# Side-chain replacements in a minibinder against an Actinorhabdospora filicis N-acetyltransferase

The site on this N-acetyltransferase from Actinorhabdospora filicis posed a mixed chemical problem. An exposed strand edge offered backbone hydrogen bonds, the neighbouring helix presented many small side chains, and arginines lined the rim. A binder had to cover nonpolar surface while accommodating polar and charged groups. All structures and outcomes here were computed rather than measured, with each effect judged by comparing predicted complexes.

Target sequence: MTRKPGLLSVRAMDIVIRAELPGEEKIIDDLHLAAFGEEKLPRLLAALRSSGHWRYSFVAEAEGEVVGHVAFTRGWVDAPERLAEVAVLSPLGVRPDVQKRGVGRALVAHGVSVLAGEGWPVVFLEGDPRYYSRLGWEAGGPHGFEPPSTRIPAPAFQIVKLPAYEPWITGRLVYPEAFWLTDSVGLRG

Starting minibinder, 66 residues: QSLLDRFGQVPIPVRIVDENGEDIEEPLNITILVPPELSEEEKERIKESHKRTLRIFFSDRNPVVE

Co-folded model of the target and the binder:
Amino acid sequence: MTRKPGLLSVRAMDIVIRAELPGEEKIIDDLHLAAFGEEKLPRLLAALRSSGHWRYSFVAEAEGEVVGHVAFTRGWVDAPERLAEVAVLSPLGVRPDVQKRGVGRALVAHGVSVLAGEGWPVVFLEGDPRYYSRLGWEAGGPHGFEPPSTRIPAPAFQIVKLPAYEPWITGRLVYPEAFWLTDSVGLRG
Amino acid sequence: QSLLDRFGQVPIPVRIVDENGEDIEEPLNITILVPPELSEEEKERIKESHKRTLRIFFSDRNPVVE
């Protein structure tokens, strides 16, 4: 019979989750660059911030430092009855040295809880289904949603339904222009 | 530190446990910052809402959210 390391080796990780504050744009850009190594992420964030569709931006702090960030932008579902406003989660980043400790999950849980309380019907993301499907995210296609581009692999196009969701909300997700202008939609090649 | 003093706080610790309720990972102590003028009742409602989403988004890990 084997035992994992006992409670003597377990240390709590303390994080604060809050809204982004003015002046944190560069710290957030640098965090995403360190997490993904892609120069387009700061450009995407700048475009989203100025798009008129920027809606929610949350940070996680540990030991007084920003270690994680998630943003939610307004998008739309082009439903048969009318255009429905929906939320798009992008980006989500956690500083490499604190990854795999639940910070990303906590940020997403916070954002989704806020969105649910604000009456949003559904949240969309493009993400690794091996990670997100274990967290209650589901592929959008079986629920009657179509991705905004064929460059998005169907399994990566995922949703979470919120209490305000209604079944008439089906159809193609429409991204705000910022995703297109920064070449941030799916894969090229 | 001083930021924490200017906001209301909603602590929501998350533990990951085995079938016997024993911690198997480092606990995550989350504090949500809220407007300082919220009543205790309003903070309690926020806490319960966040507990629901935390249970969902940690559901593959056997979470205890208090």

In the starting model, binder residues 27–33 paired with the target strand at M13–I17, while the binder helix lay against the target helix around R105–S113. All replacements were made in the binder.

## Trial 1: D23S and D60E

D23S with D60E came out far behind the starting design in the prediction. In the binder's loops, S23 gained contact with target V10, and the longer E60 kept the salt bridge to target R105 while adding one to R134. However, binder S49, H50 and T53 lost hydrogen bonds to the target helix, although T53 formed a new one. These losses may have outweighed the extra charge pairing.

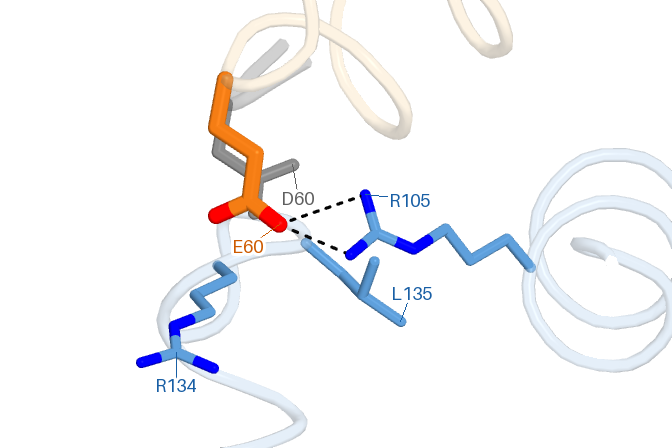
D60E beside target R105, R134 and L135, with the old side chain gray, the new one orange and target residues blue. In every panel, a dashed line is a polar contact in that particular model; the text counts only contacts that most of the models share.

## Trial 2: I32Y and F58V

This pair was predicted to be severely damaging. Binder strand residue I32 had rested against target I17 and H110, and helix residue F58 against target G102 and R105. The variant could not be placed reliably, so crowding by tyrosine and lost coverage with valine remained conjectures.

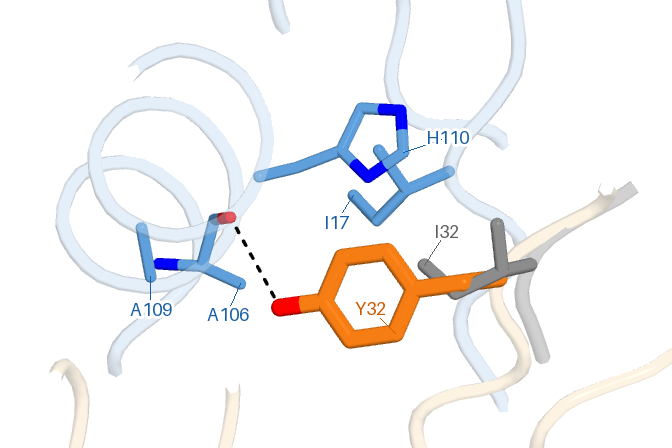
I32Y with target I17, A106, A109 and H110.

## Trial 3: I24L, E26I and D60P

The prediction put these loop replacements far behind the starting design, with no dependable binding arrangement. Binder I24 had made no lasting contact, but E26 and D60 had formed salt bridges with target R101 and R105, respectively. Removing both carboxylates plausibly hurt beside this positive rim.

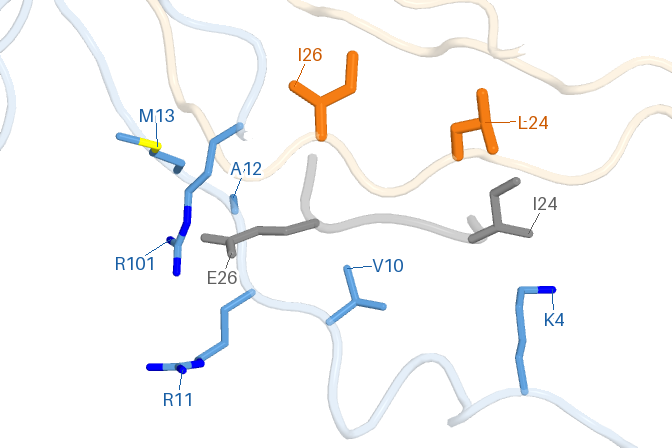
E26I and I24L, laid onto the earlier design's pose, with target K4, V10, R11, A12, M13 and R101.

## Trial 4: S49R and I56L

S49R with I56L came out ahead in the prediction. On the binder helix, S49 had hydrogen-bonded to target S113, whereas R49 lay across S113, A116 and G117. Arginine's long aliphatic stem can cover such small residues while leaving its charge in water. L56, like I56, only grazed the target near L135, making R49 the likelier contributor, though it was not tested alone. Both replacements were carried forward.

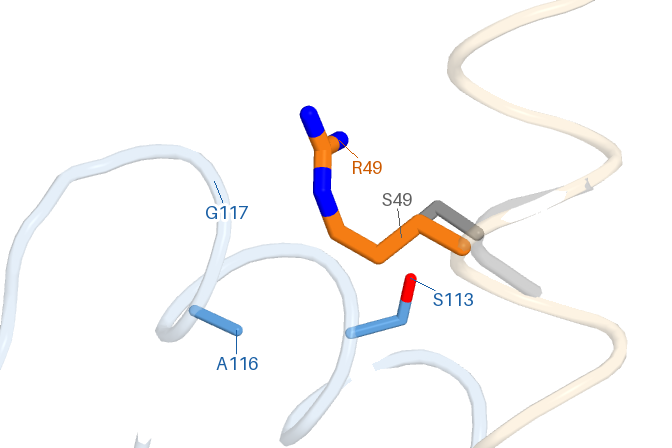
S49R with target S113, A116 and G117.

## Trial 5: L28F, I30L and L33G

These strand replacements fell far behind the best design so far in the prediction. F28 lost contact with target G102, and L30 with target A106. G33 kept the backbone hydrogen bond to target I17 but had no side chain to cover V16 and R18. Binder F7 moved against target R18 and L21, apparently without making up for the thinner packing.

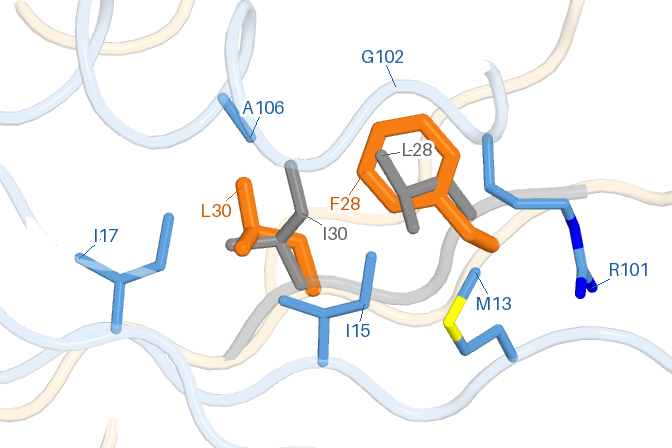
L28F and I30L with target M13, I15, I17, R101, G102 and A106.

## Trial 6: L33Q and I46L

Heavy damage was predicted for L33Q with I46L. Q33 preserved leucine's contacts with target V16, I17 and R18, and helix position 46 remained marginal to target S113. Binder L3 lost contact with target R18. A polar amide may cover valine less favorably than leucine does, but the contacts did not explain so large a drop.

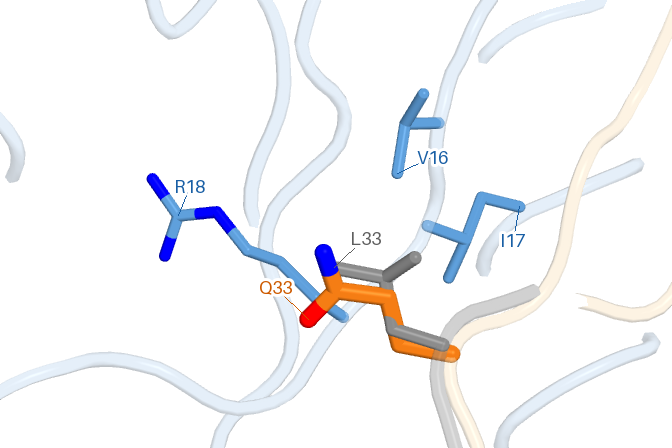
L33Q with target V16, I17 and R18.

## Trial 7: E25D, L33R and L56F

This combination came out behind in the prediction. R33 retained the strand contacts but brought a positive charge close to target R18, and binder L3 withdrew from target R18 and L21. Loop residue D25 brushed target V10, and helix residue F56 settled against target G136. Repulsion and the displaced L3 may have outweighed these small gains.

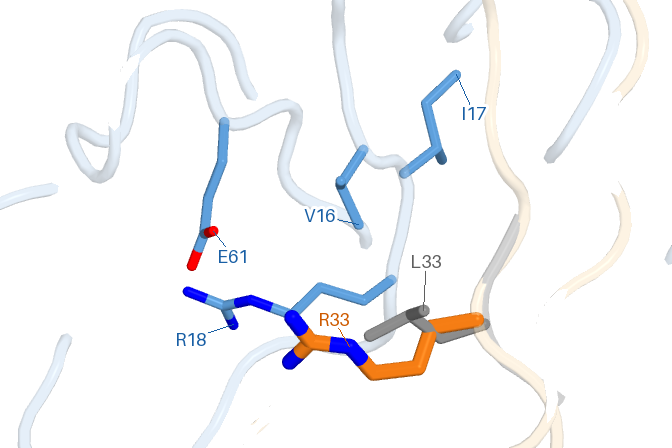
L33R with target V16, I17, R18 and E61.

## Trial 8: L3M, E26F and F57N

Together, these replacements were predicted to be strongly damaging. Binder F57 had reached from the helix into a hydrophobic patch formed by target V108, A109, V112, L135, W137 and V160, of which the small, polar N57 touched only L135. F26 gave up the salt bridge to target R101, and M3 lost target R18. Uncovering the patch was probably costly, though its share could not be separated.

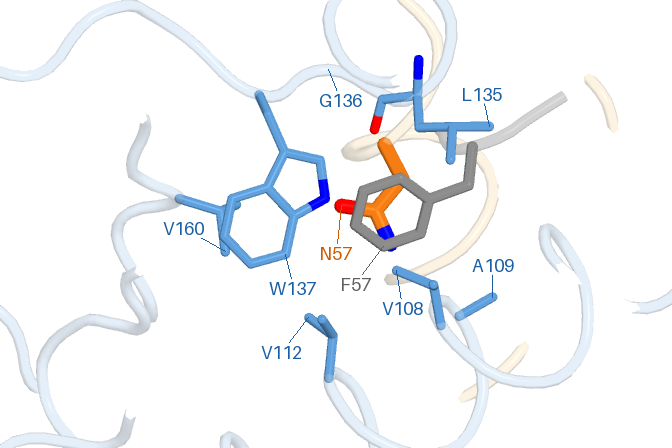
F57N with target V108, A109, V112, L135, G136, W137 and V160.

## Trial 9: I24H, E26Q and F58A

The prediction placed this variant well behind the best design so far. H24 made no lasting contact, Q26 exchanged the salt bridge to target R101 for a hydrogen bond, and A58 no longer reached target G102 or R105. Binder L28 also left target I15. Weaker charge pairing and lost aromatic coverage could both have contributed.

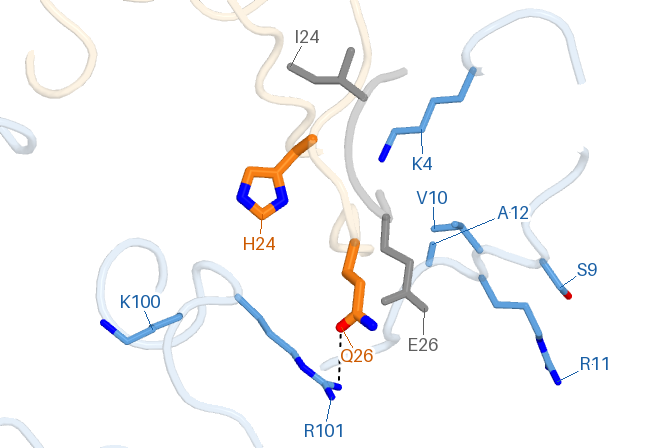
E26Q and I24H with target K4, S9, V10, R11, A12, K100 and R101.

## Trial 10: R49Y and F58Y

The tyrosine pair came out far behind in the prediction. Y49 reached target V112 and P163 but left G117, while Y58 kept target R105 and lost G102. Binder H50 and T53 also lost hydrogen bonds to the target helix, suggesting that the new rings disturbed how the helices met.

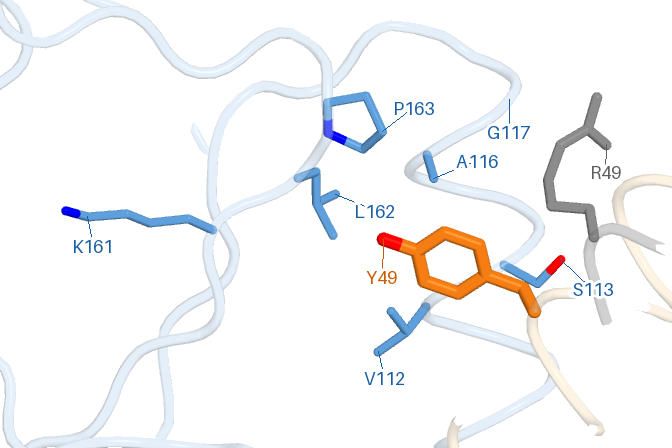
R49Y with target V112, S113, A116, G117, K161, L162 and P163.

## Trial 11: I24R, L33V and F58M

These replacements were predicted to be damaging. R24 found no steady partner, the shorter V33 lost target V16, and M58 touched target R105 but not G102. Hydrophobic character alone therefore seemed insufficient at binder positions 33 and 58, where reach and shape probably mattered too.

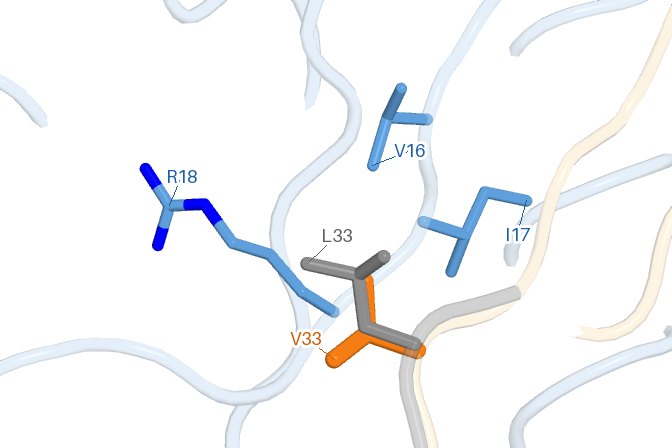
L33V with target V16, I17 and R18.

## Trial 12: I24V, R49T and T53L

In the prediction, this set finished behind the best design so far. V24 stayed peripheral, and the short T49 gave up target A116 and G117. On the binder helix, L53 touched the same target residues as threonine (A109, V112 and S113) but could not hydrogen-bond to the A109 backbone. Binder F57 also lost target V112 and W137, so reduced coverage was a plausible cause.

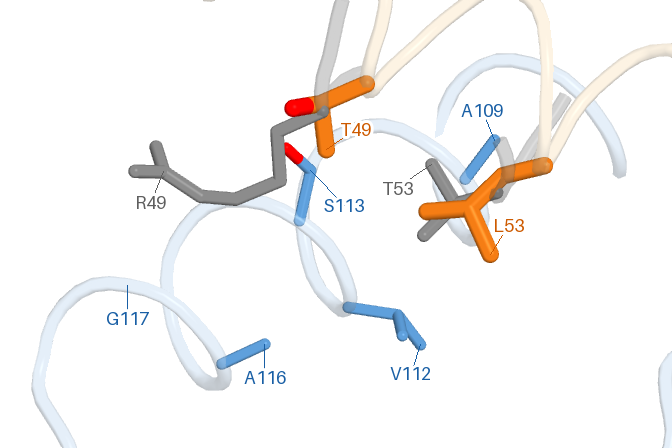
T53L and R49T with target A109, V112, S113, A116 and G117.

## Trial 13: D18F, E26L and F58I

A large setback was predicted for these replacements. Loop position 18 stayed clear of the target, L26 forfeited the salt bridge to target R101, and I58 lost target G102. Binder P27, I30 and R49 also shed contacts, consistent with a broader loosening of the interface.

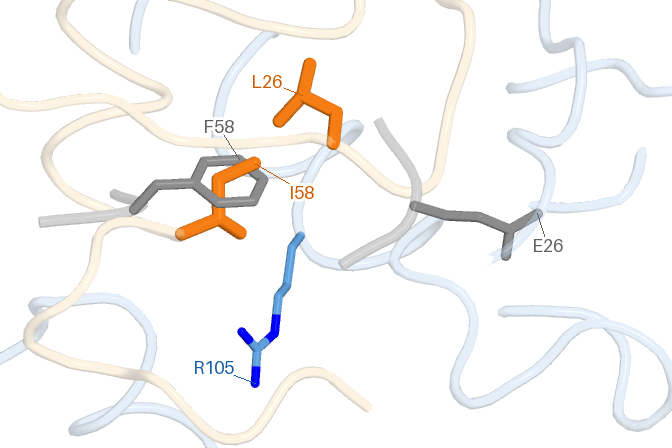
E26L and F58I with target R105, the old binder laid onto the new pose.

## Trial 14: L4K, V10I and T53W

This combination was predicted to be advantageous. W53 kept threonine's packing partners and extended to target A116, V160 and L162, at the cost of the hydrogen bond to the A109 backbone. Binder R49 left target A116 and hydrogen-bonded to S113. In the binder's loop, K4 touched target V16 as leucine had, while strand residue I10 stayed off the interface. The indole's wider nonpolar coverage was the likeliest explanation, though it was not isolated. All three replacements were kept.

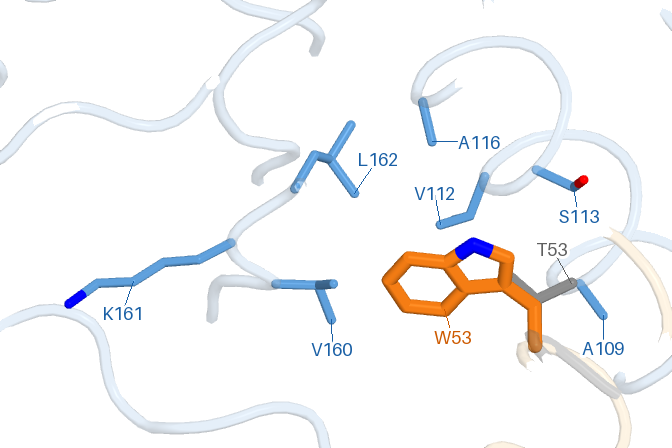
T53W with target A109, V112, S113, A116, V160, K161 and L162.

## Trial 15: P13R, L38A and H50F

These replacements came out ahead of the best design so far in the prediction. Binder positions 13 and 38 made no steady target contact before or after. On the binder helix, F50 kept histidine's contacts with target H110 and S113, added A109 and formed a backbone hydrogen bond to S113. Binder L54 gained target A106 as I30 lost it. A nonpolar ring may suit this alanine-rich surface better, although indirect effects of the other replacements remained possible. All three were retained.

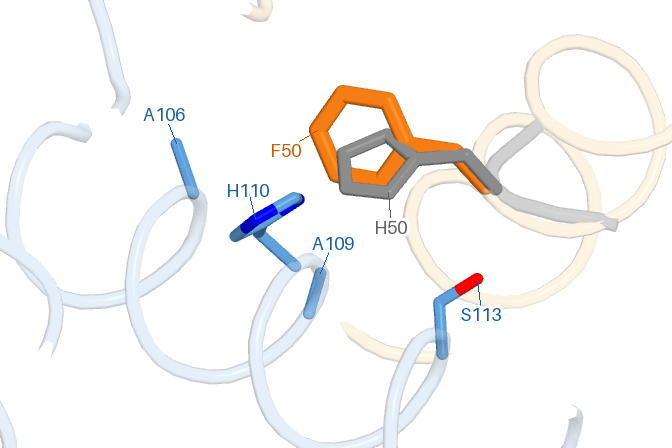
H50F with target A106, A109, H110 and S113.

## The resulting design

The best design overall combined L4K, V10I, P13R, L38A, S49R, H50F, T53W and I56L. It came out far ahead of the start in the prediction, with a confidently modelled interface.

Final sequence: QSLKDRFGQIPIRVRIVDENGEDIEEPLNITILVPPEASEEEKERIKERFKRWLRLFFSDRNPVVE

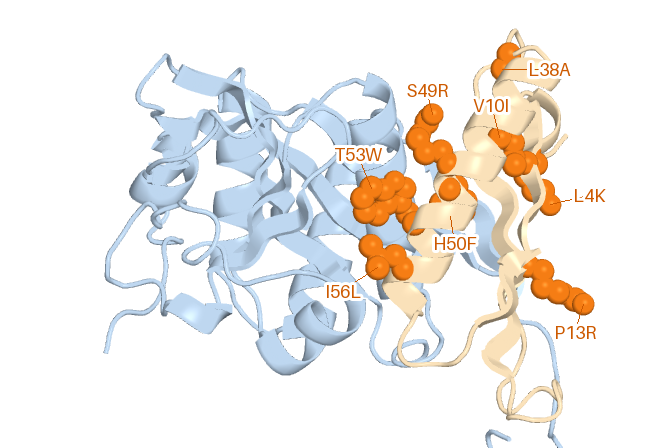
The final complex, with the target pale blue, the binder pale orange and side chains that differ from the start as orange spheres.

## What the predictions favored at this site

The predictions favored a binder strand paired with target M13–I17 and carrying branched aliphatic side chains at L28, I30, I32 and L33. On the binder helix, they favored broad aromatic coverage, with F50 near target H110, W53 reaching target V160 and L162, F57 in the patch around target W137, and F58 spanning target G102 and R105. The long R49 covered the helix end, while acidic E26 and D60 paired with target R101 and R105.

Variants fared worse when they shrank F57, replaced F58 or L33, exchanged R49 for threonine or tyrosine, or removed the charge at E26. A positive charge beside target R18 also looked best avoided. Because every trial combined replacements, these preferences for individual positions remained inferences.